Designing a nanobody against a DUF427 domain protein

A protein surface that mixes hydrocarbon side chains with charges and exposed backbone poses a chemical problem: a binder gains by covering the greasy parts, but pays for every polar group it takes out of water and leaves without a partner. Here that surface belongs to a DUF427 domain-containing protein from Paracoccaceae, and the binder is a 126-residue nanobody. All structures and binding outcomes below are computed predictions, not measurements.

Target sequence: MTDASDHTGLDLTIRPAEGKWVAYTGGAIYAETSAAIELVAGDLPPVIFFPRADVAMAFFDRSSKATHAPGMGEATHFSIDAKSKVLDSAALSYEAPEAGAEAIRDYVTFNTDVVTVEKH

Starting nanobody: QVQLVESGGGLVQAGGSLRLSCAVSGRGASRYDMGWFRQAPGKEREFVATISLRLAETLYADSVKGRFTISRDTAKNMVFLQMNSLKIEDTALYYCAVGRPGYFVSPWDEEDVDYWGQGTQVTVSS

Modelled complex:
């Protein structure tokens, strides 16, 4: 288990997420896995990361949005090209993570403001 | 209640640097995303930068990328803005702001802000 933290943020823990997880919106499933990883920061709800192989990446486009998180690295952001519209800021991935966050390389997490993520 | 107190503003020559600080106090002060806005004379207040509580994830307005750095000290409930390579157009009243933590960091509108500071003036001269 990898702990990616710094002096200015919350302590982070990266660990296997229990159970089966599904990400969906608008009647479409974009990810489903039993091999999710969760990122835990303090007492906040866990962030669920899906293995890229279990994500419907064909519907995803890289966006120009770039963010950085100490201990994790630069996040690549994605929009999802749904049939009727584009869902902006729908997902992100750390494709070149810092050493302490190697376990989540290329995993995908979803913006729960626009995508529902559930444990089944 | 939550109170925000900015400091570090002043007069600086173009190309120079300033560091703004903001102390956040009161009930629940440790549980916010933090950010900076600015308002130039005759203009609407605009988003500058935000830093998240969860990951210290940062996002900048395009006009300040590469020149400004936001950071926070979570133990002291402080947020900072390091401003380098200052330009005349950076002249503005700079506001500290806090808001409820979002899932992904995103540019803030004023409606995303729960509490504002009183502002600190930055004036950049030629």
């Amino acid at each position: 288990m990898t702990d990616a933290s710094d002096h200015t943020g919350l302590d982070l823990t990266i660990r296997p997420a229990e159970g089966k997880w599904v990400a969906y919106t608008g009647g479409a499933i974009y990810a489903e896995t039993s091999a999710a990883i969760e990122l835990v920061a303090g007492d906040l709800p866990p962030v669920i990361f899906f293995p890229r192989a279990d994500v419907a990446m064909a519907f995803f486009d890289r966006s120009s949005k770039a963010t950085h998180a100490p201990g994790m690295g630069e996040a690549t952001h994605f929009s999802i090209d749904a049939k009727s519209k584009v869902l902006d800021s729908a997902a992100l991935s750390y494709e070149a993570p810092e050493a302490g966050a190697e376990a989540i390389r290329d995993y995908v997490t979803f913006n729960t403001d626009v995508v529902t993520v559930e444990k089944h | 209640q939550v109170q925000l107190v900015e400091s570090g503003g002043g007069l600086v020559q173009a190309g120079g640097s300033l560091r703004l600080s903001c102390a956040v106090s009161g009930r629940g002060a440790s549980r916010y995303d933090m950010g900076w806005f600015r308002q130039a004379p005759g203009k609407e207040r605009e988003f500058v930068a935000t830093i998240s509580l969860r990951l210290a994830e940062t996002l900048y307005a395009d006009s300040v990328k590469g020149r400004f750095t936001i950071s926070r000290d979570t133990a002291k409930n402080m947020v900072f803005l390091q401003m380098n390579s200052l330009k005349i157009e950076d002249t503005a009243l700079y506001y500290c702001a806090v808001g409820r933590p979002g899932y992904f960091v995103s540019p803030w509108d004023e409606e995303d802000v729960d509490y504002w500071g009183q502002g600190t003036q930055v004036t950049v001269s030629s």

Numbering is sequential along each chain and follows no antibody scheme. Changes are always to the nanobody, and each design is made from the running best, initially the starting sequence.

The first design is E57R, in CDR2, where the glutamate hydrogen-bonds to target T67 and rests against A69. After E57R, the predicted affinity for the target is far lower. No reliable bound arrangement emerges, so the new contacts are unknown. Arginine reverses the charge and cannot accept a hydrogen bond through its side chain, which probably costs the link to T67.

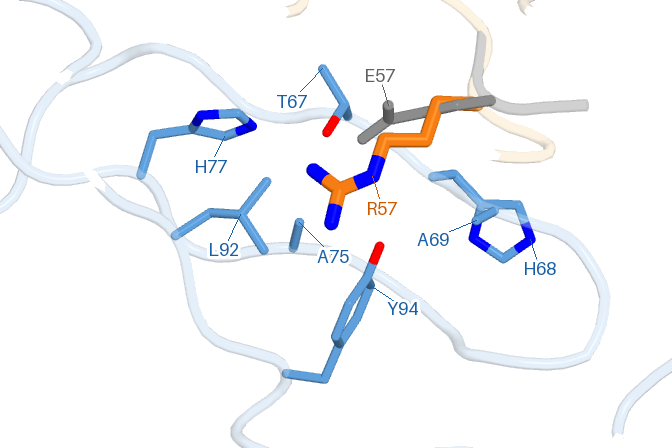
E57R overlaid on the earlier pose near target T67, H68 and A69, with the old side chain gray, the new one orange and target residues blue. Throughout, dashed lines are the polar contacts of just the one model drawn; a bond that most other predictions lack is treated as absent in the text.

R54T replaces a CDR2 arginine that lies along target L44 and V47 and hydrogen-bonds to the backbone of P45. In our computational screen, R54T is predicted to weaken binding. The nanobody's placement becomes uncertain, but threonine is plausibly too short to cover those side chains and reach the backbone.

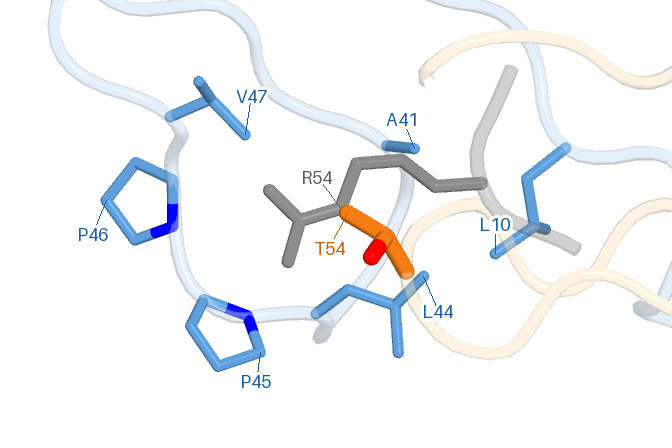
R54T beside target L44, P45 and V47.

Y103R alters CDR3, where the tyrosine touches target V47, F110, N111 and T112. Relative to the running best, it weakens the modelled association. The arginine's contacts cannot be assigned; a flexible, charged chain may be a poor substitute for a flat ring on this partly nonpolar surface.

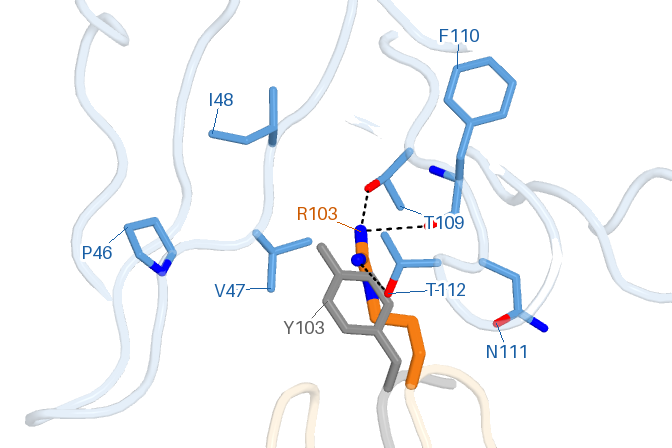
Y103R with target V47, F110, N111 and T112.

Consider Y103K, which takes the same ring away from target V47 and its neighbours. It is expected to worsen binding, and again gives no trustworthy complex. The agreement between lysine and arginine suggests that losing the ring, adding a charge, or both are costly.

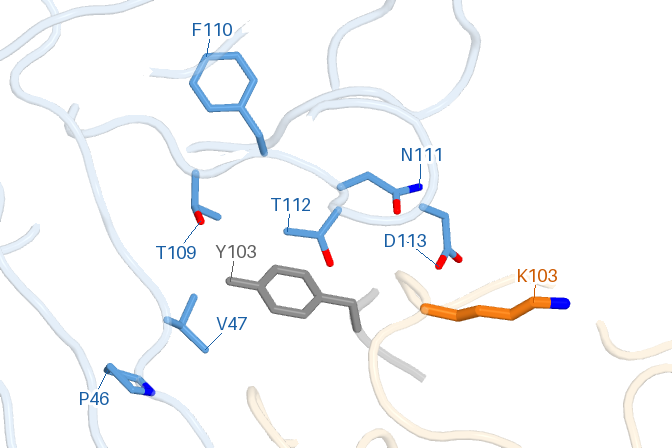
Y103K near target V47, T112 and D113.

L53Y puts a phenol in place of the CDR2 leucine that touches target L10. Should this change be made, recognition of the target is predicted to deteriorate. With no dependable pose to inspect, one guess is that the space beside L10 suits a compact aliphatic group better than a ring.

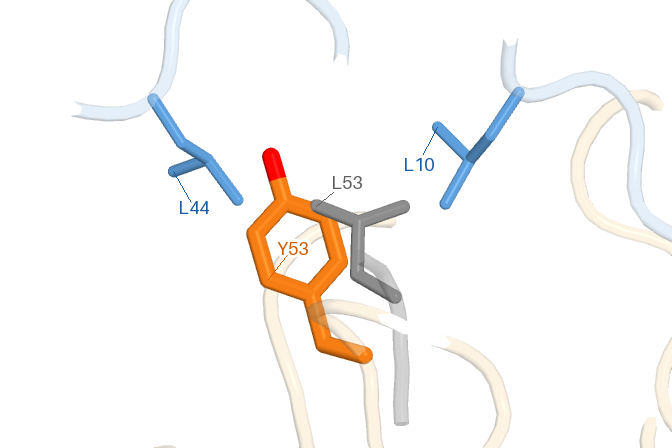
L53Y next to target L10 and L44.

F104E replaces a CDR3 ring that sits among target A91, L92, T109, F110 and N111. After F104E, the computed affinity is lower. The binding geometry is unresolved, but a carboxylate here would probably shed water without finding a compensating partner.

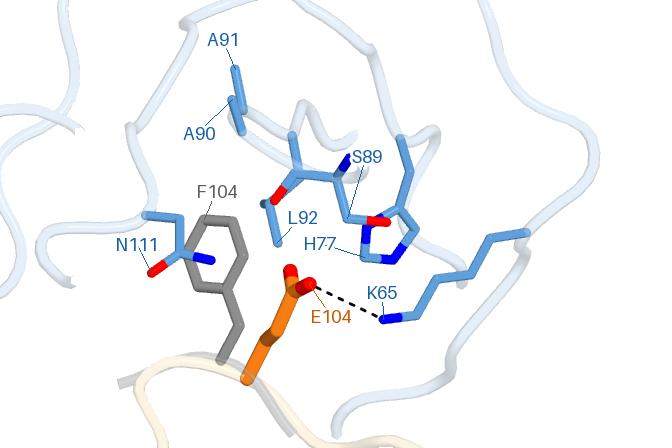
F104E among target A91, L92 and N111.

L55Q changes the CDR2 leucine that meets target L12 and L39. The screen predicts weaker binding and yields no clear complex. Glutamine is similar in size to leucine, so the likely difficulty is its polar amide facing hydrocarbon side chains.

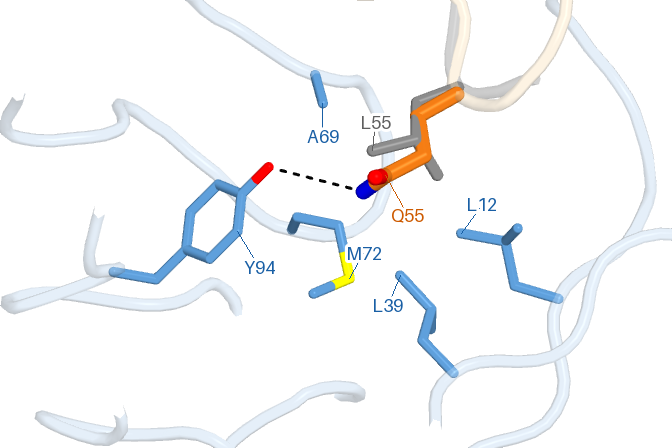
L55Q with target L12, L39 and M72.

R31N+E57H+V105Q spans all three CDRs. R31 forms a salt bridge with target D43, E57 hydrogen-bonds to target T67, and V105 touches T67 while its backbone bonds to target K65. Relative to the running best, the combination weakens the predicted association and leaves the pose in doubt. Losing the salt bridge could contribute, but the changes cannot be judged separately.

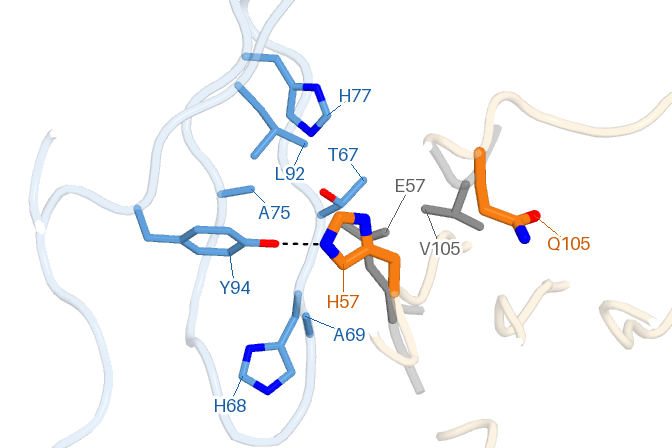
E57H and V105Q near target T67, H68 and A69.

Consider R31L+R54H+L55Y, which replaces the partner of target D43, the arginine along target L44 and V47, and the leucine against target L12 and L39. It is expected to worsen binding greatly. No convincing complex is found. A lost charge pair, a shorter reach and added bulk may all play a part.

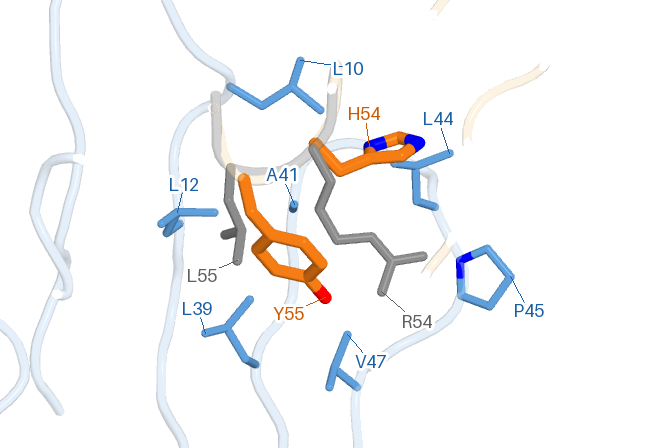
L55Y and R54H overlaid on the earlier pose, with target L12, L39, L44 and V47.

L53F+R54P+Y103D changes the residues that touch, respectively, target L10, the patch around L44, and V47 with F110 to T112. Should these changes be made, modelled recognition deteriorates sharply, with no settled pose. Proline restricts the backbone and cannot donate hydrogen bonds, while aspartate puts charge where a ring was, though no single change can be blamed.

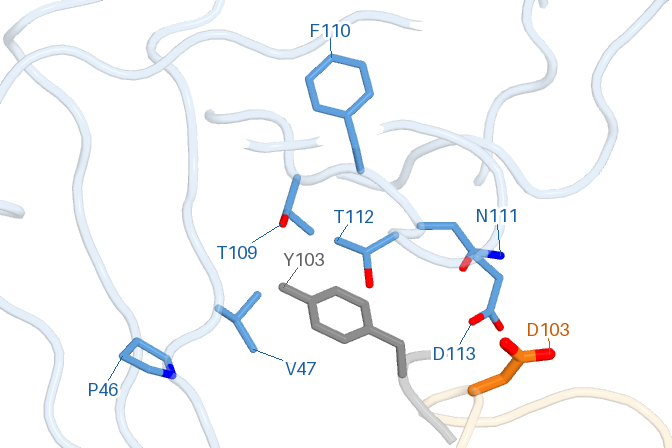
Y103D overlaid on the earlier pose beside target V47, F110 and N111.

L55I+L59F+F104Y alters the leucine against target L12 and L39, a CDR2 leucine that only grazes target A66 and T67, and the ring beside target A91 and L92. After these changes, predicted affinity is lower. The new contacts are uncertain. Since the substitutions are fairly conservative, at least one of these sites seems sensitive to shape or to an added hydroxyl.

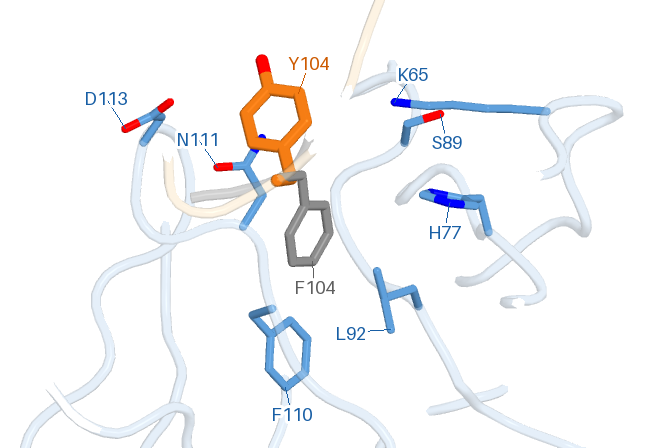
F104Y near target S89, L92 and N111.

R54K keeps the positive charge of the arginine that covers target L44 and V47 and bonds to the P45 backbone. Our screen predicts that it weakens binding. Although the lysine cannot be placed reliably, charge alone appears insufficient: the length and flat, hydrogen-bonding tip of arginine probably matter, as R54T also suggests.

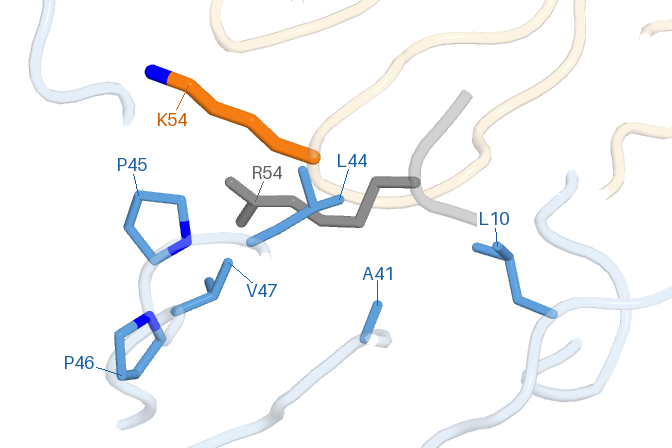
R54K alongside target L44, P45 and V47.

G102R adds a long side chain at a CDR3 glycine with no lasting target contact. Relative to the running best, it strengthens the predicted association, and it is carried forward. The arginine has no persistent partner on the target in this design either, so contacts do not explain the gain. Replacing a flexible glycine might steady the loop.

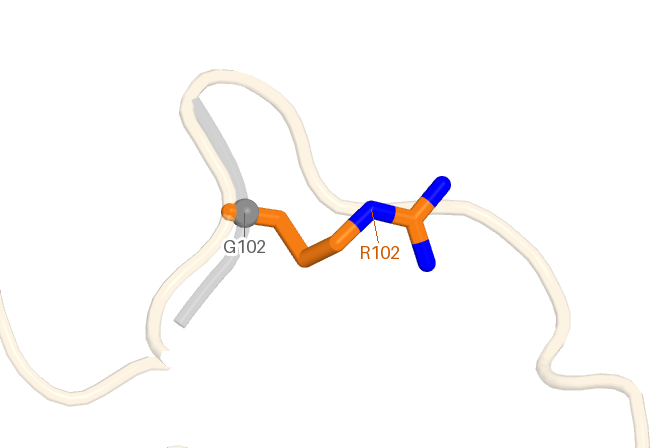
G102R, with no target residue near enough to draw.

Consider P107D, at another CDR3 position without a steady target contact. It is predicted to worsen binding and is dropped. The aspartate also finds no partner, but CDR2 contacts shift: R54 trades packing against target L44 for P45, L55 trades target L12 for V47, and L53 leaves target L10. Proline may support a loop shape that influences how the whole nanobody sits.

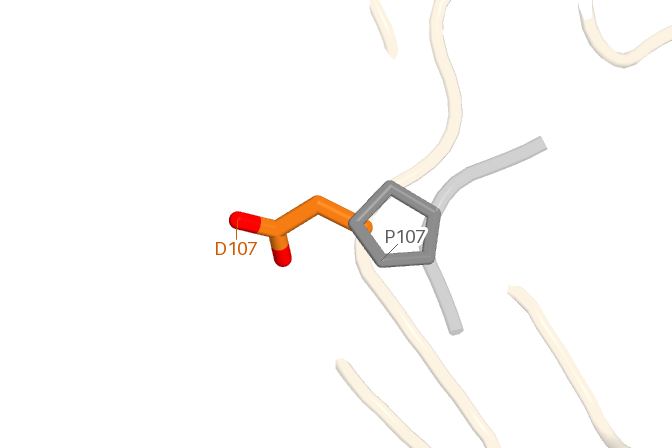
P107D, with no target residue within drawing distance.

L53I+Y103F+F104L comes next. In the running best, L53 touches target L10 and L44, Y103 touches target V47 and T112, and F104 lies against target A91, L92 and T109 to N111. Should these changes be made, recognition is expected to improve, and they join G102R in the running best.

I53 keeps target L10, and L104 keeps target A91, L92 and N111. F103 now nestles among target L39, V47, F49, L92, Y94 and T109, while nanobody R31 gains packing against target D43 and L44. Removing the tyrosine hydroxyl plausibly lets the ring enter this largely hydrophobic cluster, but the design does not isolate that change.

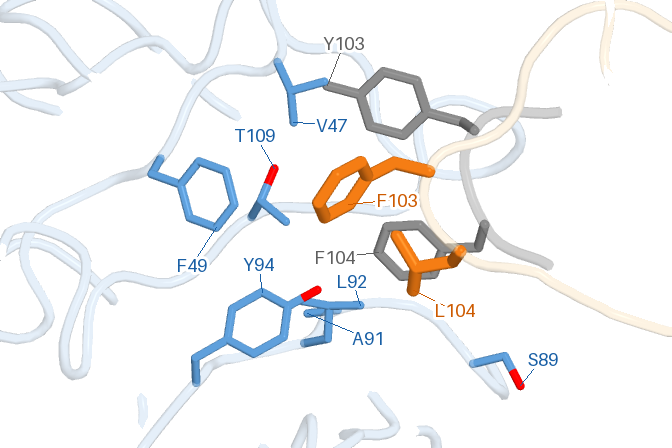
F104L and Y103F with target V47, F49, L92 and Y94.

L104F restores the original ring where leucine touches target A91, L92 and N111. After L104F, the computed affinity is higher, making this the running best. The phenylalanine keeps those neighbours and also reaches target S89, A90, T109 and F110. Its broader coverage probably explains the gain, which comes despite the loss of a salt bridge that nanobody R102 makes with target D113 in the preceding design. That design therefore seems to improve in spite of F104L.

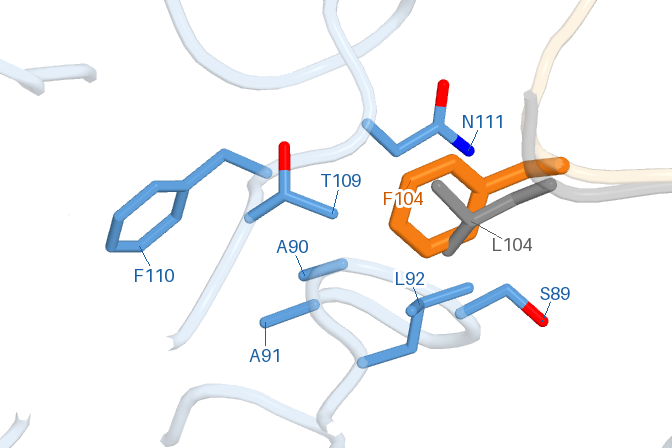
L104F among target S89, A91, L92 and F110.

F103T puts a small polar residue in place of the ring surrounded by target L39, V47, F49, L92, Y94 and T109. In the screen, it is predicted to weaken binding greatly, and the running best stands. Threonine hydrogen-bonds to the backbone of target T112 but makes none of the ring's contacts. Nanobody L55, A56 and E57 gain packing against target L39, P70 and T67, respectively, while R54 loses a backbone hydrogen bond with target L10. The new interactions apparently cannot repay leaving the hydrophobic cluster uncovered.

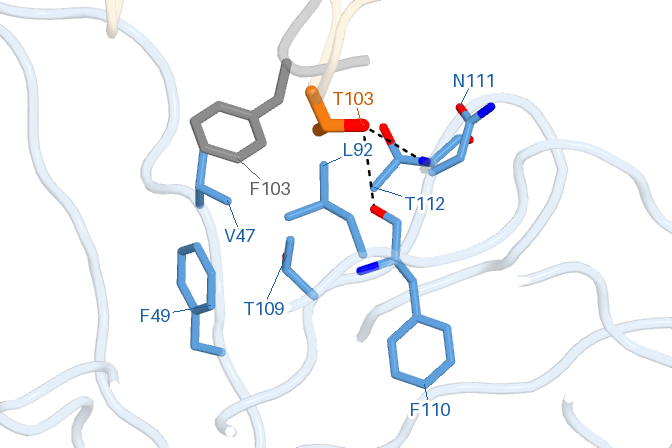
F103T near target V47, F49, T109 and T112.

The best design overall is L53I+G102R+Y103F, with F104 restored. It is predicted to bind far better than the starting nanobody, and its interface is modelled with confidence.

Final sequence: QVQLVESGGGLVQAGGSLRLSCAVSGRGASRYDMGWFRQAPGKEREFVATISIRLAETLYADSVKGRFTISRDTAKNMVFLQMNSLKIEDTALYYCAVGRPRFFVSPWDEEDVDYWGQGTQVTVSS

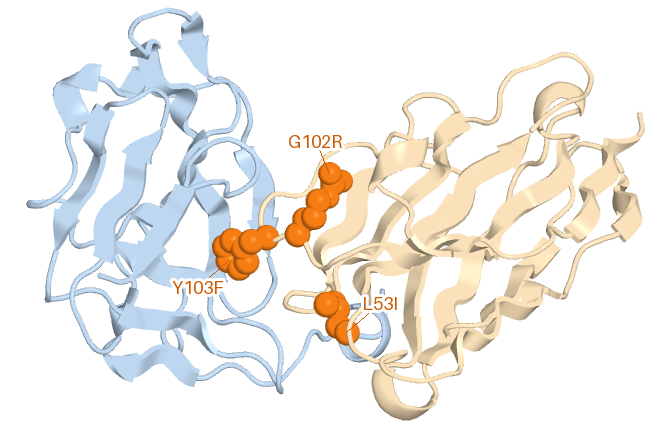
The whole final complex, with the target pale blue, the nanobody pale orange and the side chains of L53I, G102R and Y103F as orange spheres.

The predictions favor a binder with phenylalanines at CDR3 positions 103 and 104, the first among target L39, V47, F49 and Y94 and the second across target S89 to L92 and T109 to N111. In CDR2 they favor arginine at 54, lying along target L44 and V47 and bonding to the P45 backbone, and glutamate at 57, bonding to target T67. Aliphatic residues suit the positions flanking R54, with isoleucine or leucine at 53 against target L10 and leucine at 55 against target L12. In the final model, nanobody R31 and R100 form salt bridges with target D43 and D113, though neither is tested alone. Arginine at 102 and proline at 107 are also preferred, possibly for their effect on loop shape.

The predictions disfavor charge at 103 or 104, threonine at 103, leucine in place of the ring at 104, shorter side chains at 54, tyrosine at 53, a polar amide at 55 and charge reversal at 57.